# Side-chain substitutions in a minibinder against a GLPGLI family protein

The target was a GLPGLI family protein from Flavobacterium: MRKFLFLTILLVQYSFSQSQYEKNAQCIRTKNLSEKERLTHFPFSKAAQIKIISFKDKSDGTLGHDLMNYMNSIVIGKDTLASNLYDEITNLTPQQINQLTDIIFNYSHKKEPYAIAQAGCYMPRNAIFFLDDNNTIIAWLELCFGCDNYRTSDKKLTIGEYCDQKYDMLKSIFKEAKIQYGITITE

The starting design was a 64-residue minibinder: MENYIEKKYEDLTPKEKEAAKVGINAAIKLFGPDKFKDVRFFIDEKPNLVLVEIDGKVIIVRVK

In silico complex, binder last:
Amino acid sequence: MRKFLFLTILLVQYSFSQSQYEKNAQCIRTKNLSEKERLTHFPFSKAAQIKIISFKDKSDGTLGHDLMNYMNSIVIGKDTLASNLYDEITNLTPQQINQLTDIIFNYSHKKEPYAIAQAGCYMPRNAIFFLDDNNTIIAWLELCFGCDNYRTSDKKLTIGEYCDQKYDMLKSIFKEAKIQYGITITE
Amino acid sequence: MENYIEKKYEDLTPKEKEAAKVGINAAIKLFGPDKFKDVRFFIDEKPNLVLVEIDGKVIIVRVK
């Protein structure tokens, strides 16, 4: 009985010291933009298809650099998807696009946190491609779920405002779409 | 362009200590709790960064 009470007191003290930051940084719905409104924004307004991928390193180089180099090589507005380069690739359904835009446009922090932590690593394994009617890449979003970091092809494309669970919410879309590498498997 | 100064935890200001805690919690989430043997702190006052290095891995904490 005393050992359980002692452990409970320690957990409460730890939880209390973290609760103000965690409450402020927790992902909550702060806006109520409709699905139609969210789809008016670039690149969603021009995308005929949205595909998500996984990508294993093809060489023995630095982890994640083969994907980064591939993404850097894409000529936006001209290049199409490669035919056999991705380890996993699938289309997002309309429901998954709704979830993605809801995460980006409607979820944020309750109050701006006094500090934001970001891993110094960047070893991406996953990406989102936005394709027009001609199957041309009009934008991309590259994700490192192991580092909670990302980059995009265009300043206008972001993952929205910071909040602590933002990457976990994005990761769940990949998981629901049955992408495994970079999501549930990292080797 | 960046001049980091290493400090021990006890030598951090109160604001730097709060940022260090944020970085440690992020490291728990990303790397798991076993990664805390060698924790080092580096300060860059411009642009208000606290770096937490944990077993060779770096968390960058941007302070408001």

The site centred on a target strand, Ala115 to Ala119, and its flanking loops. Binder strand 3 paired with this segment through backbone hydrogen bonds. Binder helix 1 ran from target Tyr21 and Tyr114 to an acidic patch formed by target Asp148 and Asp168.

All structures and binding changes described here were computed, not observed experimentally. Each trial introduced substitutions into the reference, the best binder design up to that point.

## Helix 1 and the paired strand

Trial 1 combined Asn25Asp, Leu30Phe and Asp44Leu, and was predicted to be deleterious. Helix residue 25 lost its hydrogen bond to target Tyr14 and placed a negative charge near target Glu22. Phe30 spread beyond the leucine's contacts with target Cys147 and Asp148, while loop residue 44 remained off the interface. Binder Lys29 lost its salt bridge to target Asp168, and binder Glu18 its hydrogen bond to target Tyr114. No single cause could be isolated.

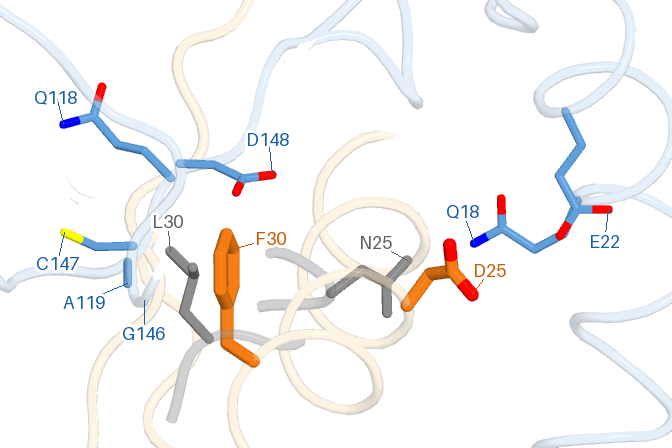
Leu30Phe and Asn25Asp near target Glu22, Cys147 and Asp148, with old side chains in gray, new ones in orange and target residues in blue. Here and below, any dashes link polar atoms that lie close in one sampled model; some don't hold up in repeat predictions, and the text doesn't count them.

Trial 2 introduced Gly23Phe, Asn25His and Ile59Leu, and predicted affinity decreased sharply. In the reference, binder Gly23 grazed target Ala117, and Ile59 rested on target Ala117 and Ala119. The variant could not be placed reliably on the target. A phenyl ring may not have fitted where glycine had been, although the other substitutions could also have contributed.

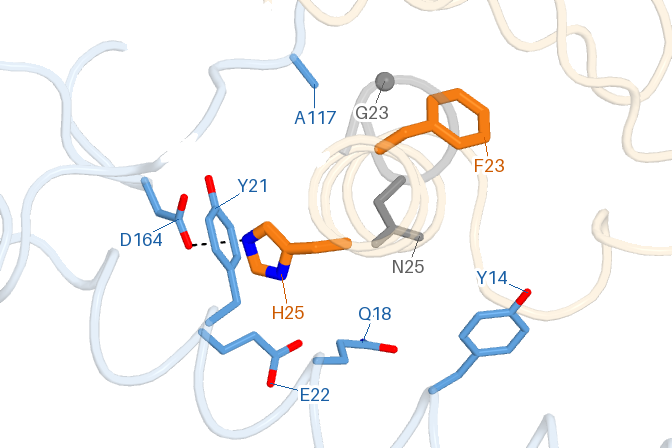
Asn25His and Gly23Phe with target Tyr14, Gln18 and Ala117.

In trial 3, Val22Phe, Ile59Tyr and Val63Thr were predicted to destabilize the complex severely. Binder Val22 had nestled against target Tyr21 and Tyr114, whereas Val63 had made only glancing contact. No dependable arrangement emerged, perhaps because aromatic rings at positions 22 and 59 crowded the closely fitted helix and strand.

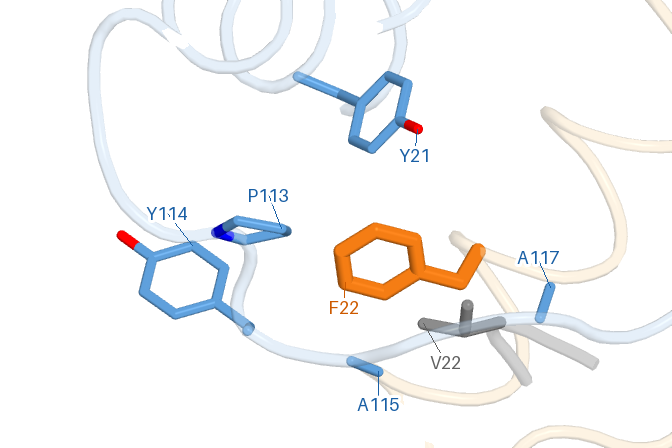
Val22Phe with target Tyr21, Tyr114 and Ala115.

The substitutions of trial 4, Ala19Val, Ile59Ser and Arg62Glu, were expected to reduce affinity. Binder Val19 gained packing against target Tyr114 and Ala115, but the small, polar Ser59 gave up the isoleucine's contacts with target Ala117 and Ala119. Residue 62 kept its backbone bond to target Ile116 and lost its hydrogen bond to target Gln118. The losses on the strand probably outweighed any gain on the helix.

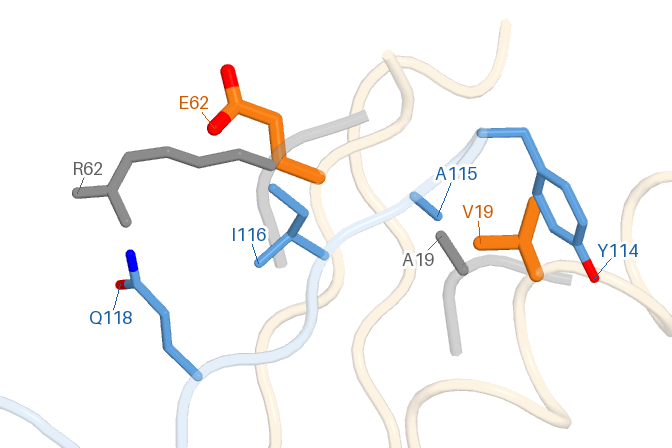
Arg62Glu and Ala19Val with target Tyr114, Ala115, Ile116 and Gln118.

## The helix around positions 25 and 30

Trial 5 made Asn25Asp alone, which was predicted to be neutral. The side chain traded a hydrogen bond to target Tyr14 for one to target Gln18, apparently an even exchange, and the substitution was not retained. This suggested that the loss in trial 1 had involved its other substitutions.

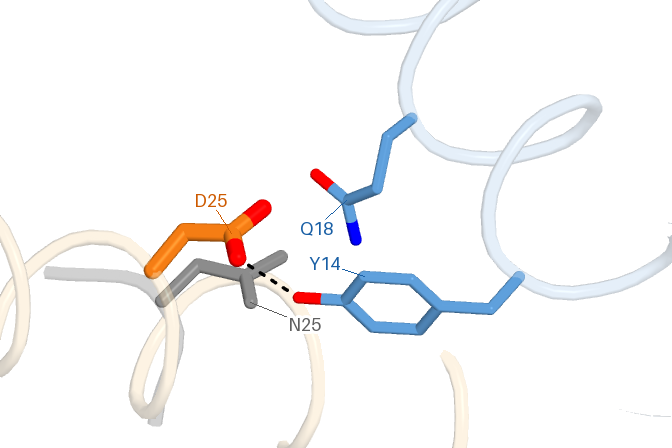
Asn25Asp with target Tyr14 and Gln18.

With Leu30Tyr in trial 6, predicted affinity decreased. The tyrosine formed a hydrogen bond to target Asp148 and reached target Gln118 and Ala119, but it left target Cys147. As with phenylalanine here, binder Lys29 lost its salt bridge to target Asp168. The ring's new contacts seemingly did not repay the disturbance to its neighbour.

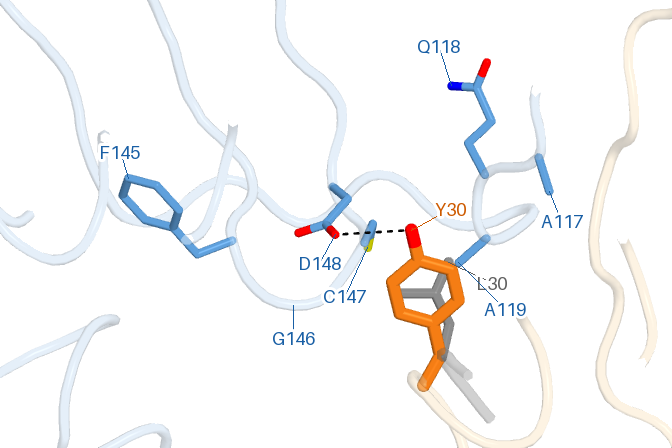
Leu30Tyr with target Gln118, Ala119, Cys147 and Asp148.

## The strand pairing and the polar helix contacts

Trial 7 combined Ala19Val, Lys57Arg and Ile60Phe, and was predicted to be beneficial. Binder Phe60 preserved the backbone bond to target Gln118 and the packing on target Gly120. Val19 lightly touched target Tyr114 and Ala115, Arg57 had no persistent partner, and binder Val22 gained contact with target Ala115. Hydrogen bonds from binder Glu18 to target Tyr114 and from binder Arg62 to target Gln118 disappeared. A flat ring may cover glycine's exposed backbone well, but no substitution could be credited individually. All three were carried into the new reference.

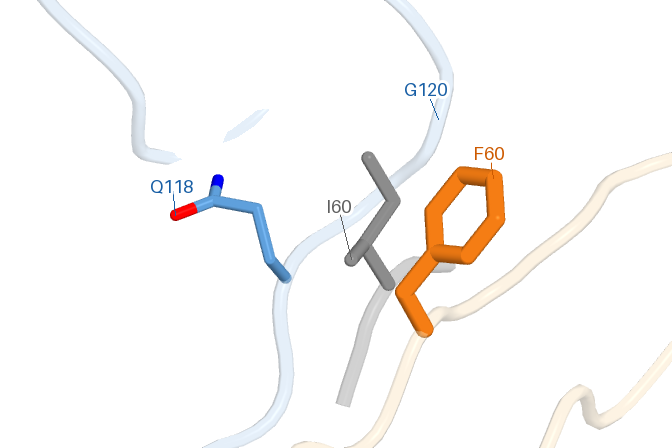
Ile60Phe with target Gln118 and Gly120.

In trial 8, Lys29Asn was expected to reduce affinity. The lysine had formed salt bridges with target Asp148 and Asp168 and a hydrogen bond to the backbone of target Asp164. The shorter, uncharged asparagine made no lasting contact, implying that this acidic patch favoured a positive charge on a long side chain.

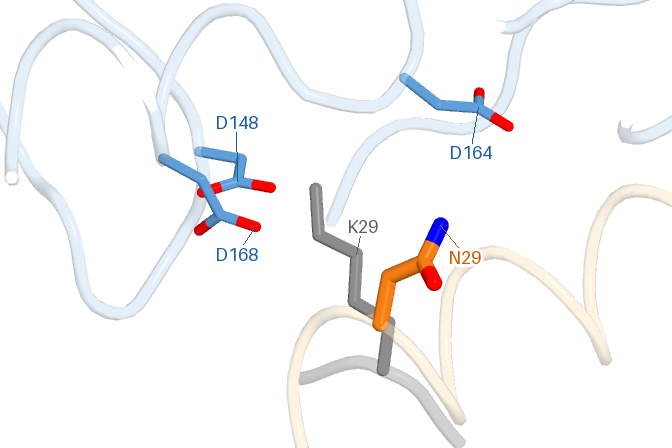
Lys29Asn with target Asp148, Asp164 and Asp168.

Lys21Arg, Asn25Lys and Val61Leu, made together in trial 9, were predicted to be neutral. Binder Lys25 formed a salt bridge with target Glu22 in place of the asparagine's contact with target Gln18. Residue 21 lost its packing on target Tyr14 and Ser17, while Leu61 stayed on target Ala117. The binder also shifted, drawing its Val22 off target Tyr21 and Tyr114. Gains and losses may have cancelled, and the reference was unchanged.

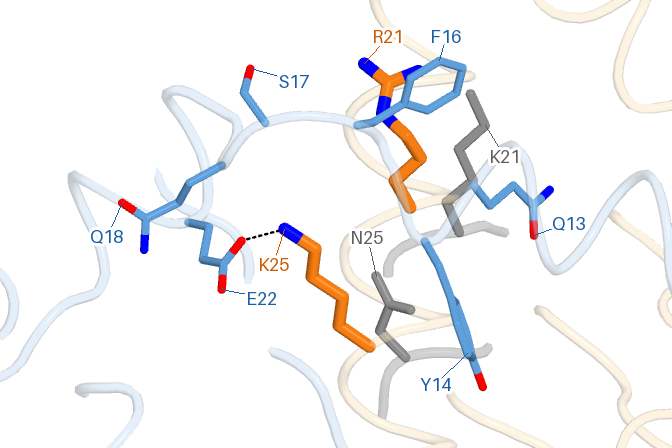
Asn25Lys and Lys21Arg with target Tyr14, Ser17, Gln18 and Glu22.

## Target Tyr114 and the adjoining alanines

Trial 10 introduced Glu18Gln, and predicted affinity remained about the same. Both side chains lay against target Tyr114, so this helix contact probably depended more on shape than on charge. The reference kept its glutamate.

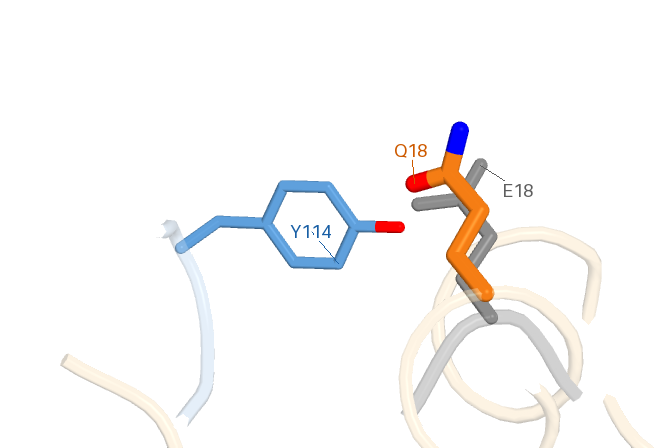
Glu18Gln with target Tyr114.

In trial 11, Tyr9Phe, Val19Asp and Ile59Asp were predicted to be strongly deleterious. Binder Tyr9, in a loop, had contacted target Tyr14, while Val19 and Ile59 had faced the largely nonpolar surface from target Tyr114 to Ala119. The modelled complex became uncertain. Carboxylates are costly to remove from water without a compensating partner, making the aspartates plausible causes.

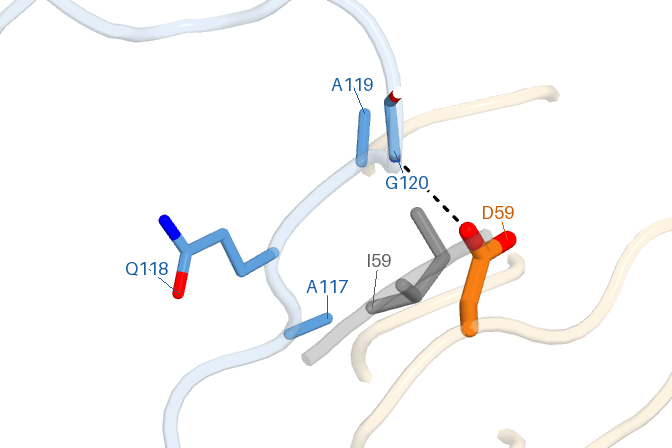
Ile59Asp with target Ala117, Gln118, Ala119 and Gly120.

Trial 12 joined Glu18Gln, Ile59Tyr and Lys64Leu, and was expected to reduce affinity greatly. Binder Tyr59 touched target Ala119 but no longer Ala117. The terminal Leu64 kept its backbone bond to target Tyr114, but its packing moved from that residue to target Pro113, and it carried no charge to complement nearby target Glu112. Binder Lys21 also left target Tyr14. Since Glu18Gln alone had been neutral, positions 59 and 64 were the likelier causes, although these modest contact changes did not fully explain so large a loss.

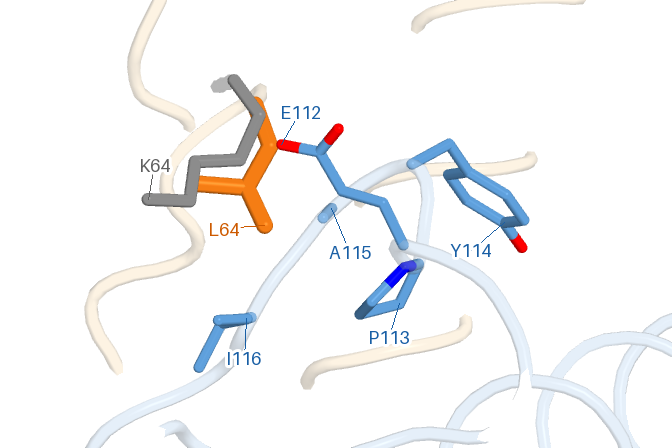
Lys64Leu with target Glu112, Pro113, Tyr114 and Ile116.

## The nonpolar contacts and their neighbours

Leu30Asp, the only substitution in trial 13, was predicted to destabilize the complex severely. The leucine had lain against target Cys147 and Asp148, and the variant gave no trustworthy binding geometry. Aspartate presumably both removed nonpolar packing and brought a repelling charge to the acidic patch.

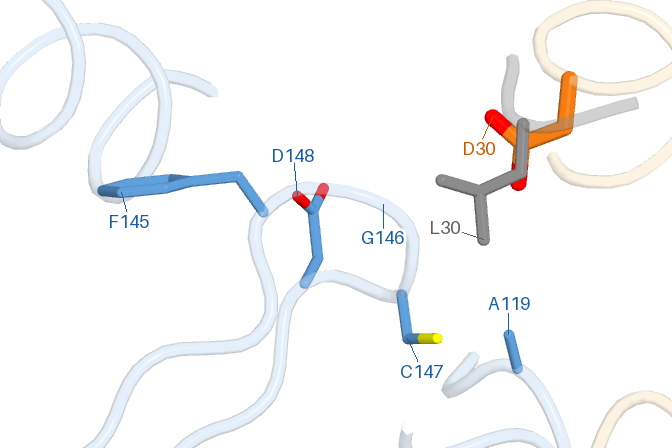
Leu30Asp with target Gly146, Cys147 and Asp148.

Trial 14 introduced Phe31Asn, Ile59Ala and Arg62Lys, and predicted affinity decreased steeply. Binder Phe31 had brushed target Ala119 and Gly146, and Ile59 had covered target Ala117 and Ala119. Arg62 had bonded to target Ile116 through its backbone, as lysine also could. The loss of nonpolar bulk at positions 31 and 59 was therefore the likelier explanation, but there was no reliable structure to confirm it.

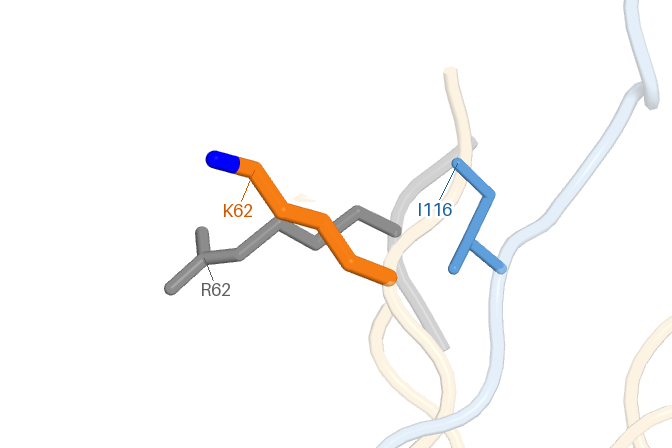
Arg62Lys with target Ile116.

In trial 15, Tyr9His, Val22Gly and Val58Ile were predicted to be highly deleterious. The binder's position was left unresolved. Glycine removed the side chain that had fitted against target Tyr21, Tyr114 and Ala115, and may also have loosened the helix. Effects at binder position 9, beside target Tyr14, or at position 58, paired with target Gly120, could not be excluded.

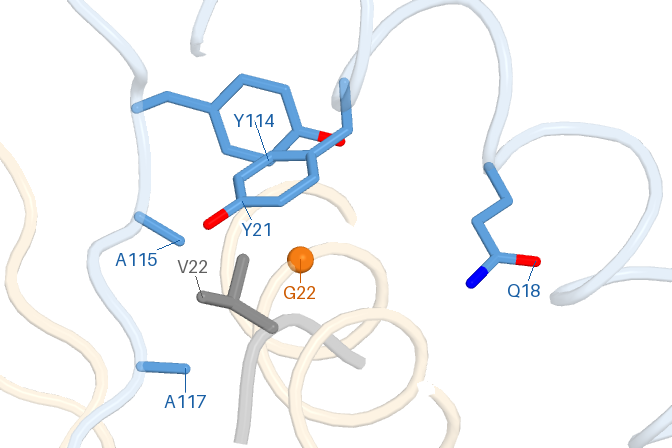
Val22Gly with target Tyr21, Tyr114 and Ala115.

Trial 16 combined Tyr9Gln, Leu30Val and Phe60Tyr, which together were expected to reduce affinity. Binder Tyr60 reproduced the phenylalanine's contacts, and residue 9 moved from target Tyr14 to target Leu10. The shorter Val30 reached target Cys147 but not Asp148, and binder Lys29 again lost its salt bridge to target Asp168. This pattern suggested that a smaller residue at position 30 could disturb the patch much as larger ones had.

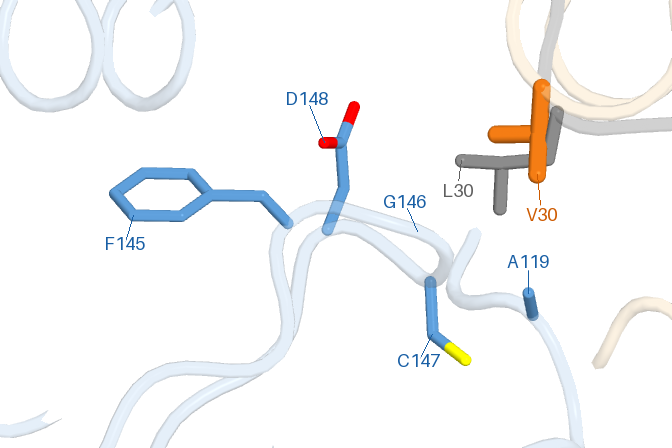
Leu30Val with target Ala119, Cys147 and Asp148.

With Ala26Asn, Lys29Tyr and Val61Arg in trial 17, predicted affinity decreased greatly. Binder Ala26 and Val61 had both adjoined target Ala117, and no credible complex was obtained with larger, polar residues in their place. Crowding at that alanine may have compounded the loss of the lysine's salt bridges.

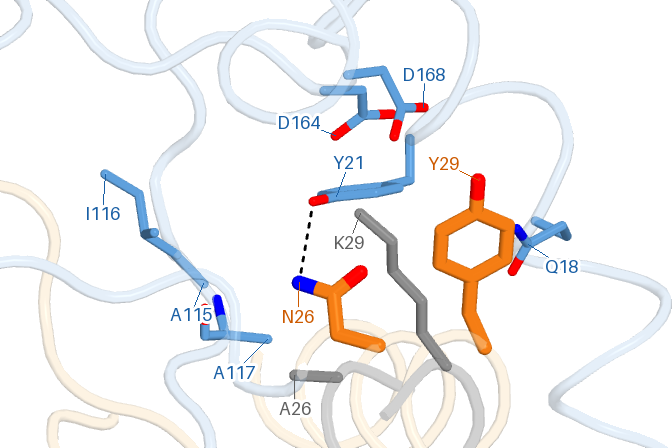
Lys29Tyr and Ala26Asn with target Ala117, Asp164 and Asp168.

Trial 18 made Asn25Asp in the current reference, and was predicted to be beneficial. Residue 25 gave up its hydrogen bond and packing with target Gln18 and lay near the like charge of target Glu22, while binder Lys21 lost contact with target Tyr14. These changes did not explain the gain. The substitution was retained, and its neutral result in trial 5 suggested that its effect depended on the surrounding sequence.

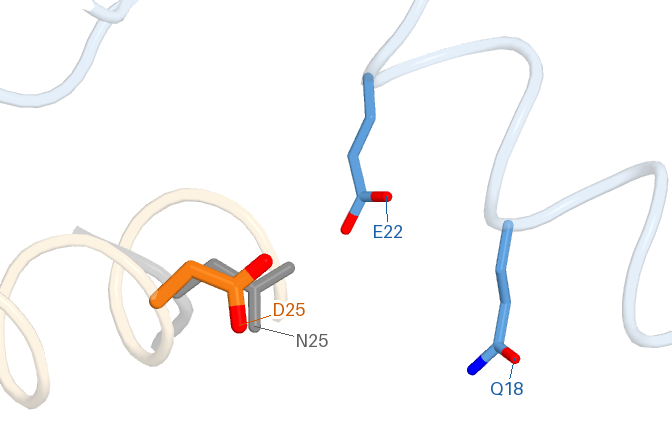
Asn25Asp with target Gln18 and Glu22.

## The interface as a whole

The best design was the product of trial 18: MENYIEKKYEDLTPKEKEVAKVGIDAAIKLFGPDKFKDVRFFIDEKPNLVLVEIDGRVIFVRVK

It carried Ala19Val, Asn25Asp, Lys57Arg and Ile60Phe, which together were expected to enhance affinity greatly over the starting design. Its interface was modelled with confidence.

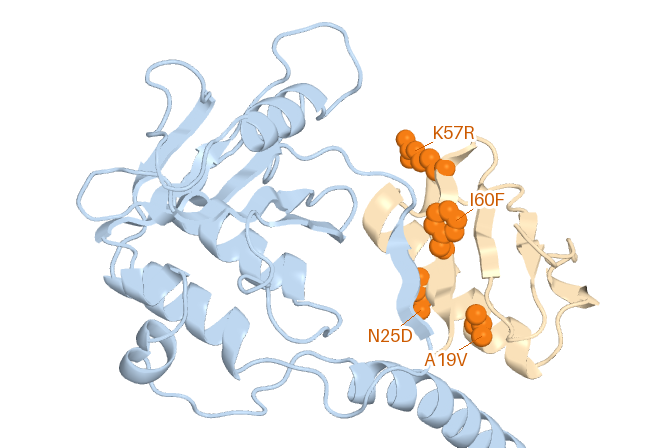
The final complex, with the target in pale blue, the binder in pale orange and the side chains that differ from the start as orange spheres.

The predictions favoured a binder whose backbone at positions 58, 60, 62 and 64 paired with the target from Tyr114 to Gly120, with aliphatic side chains at 59 and 61 covering the target's alanines. Every trial that replaced Ile59 was predicted to be deleterious, although none changed it alone. Phe60, Val19 and Arg57 were favoured as a group, and Lys64 supplied a salt bridge to target Glu112 in the final model.

On the helix, the clearest predicted preferences were for a long, positive side chain at 29, facing target Asp148 and Asp168, and for leucine at 30. A compact nonpolar residue appeared to suit position 22. Position 18 accepted glutamate or glutamine, and aspartate at 25 helped only in the later background. The predictions argued against an aromatic or acidic residue at 30 and against removing the lysine at 29. Less directly, they disfavoured glycine at 22, bulky rings at 22, 23 or 59, and charged side chains facing the target's alanines.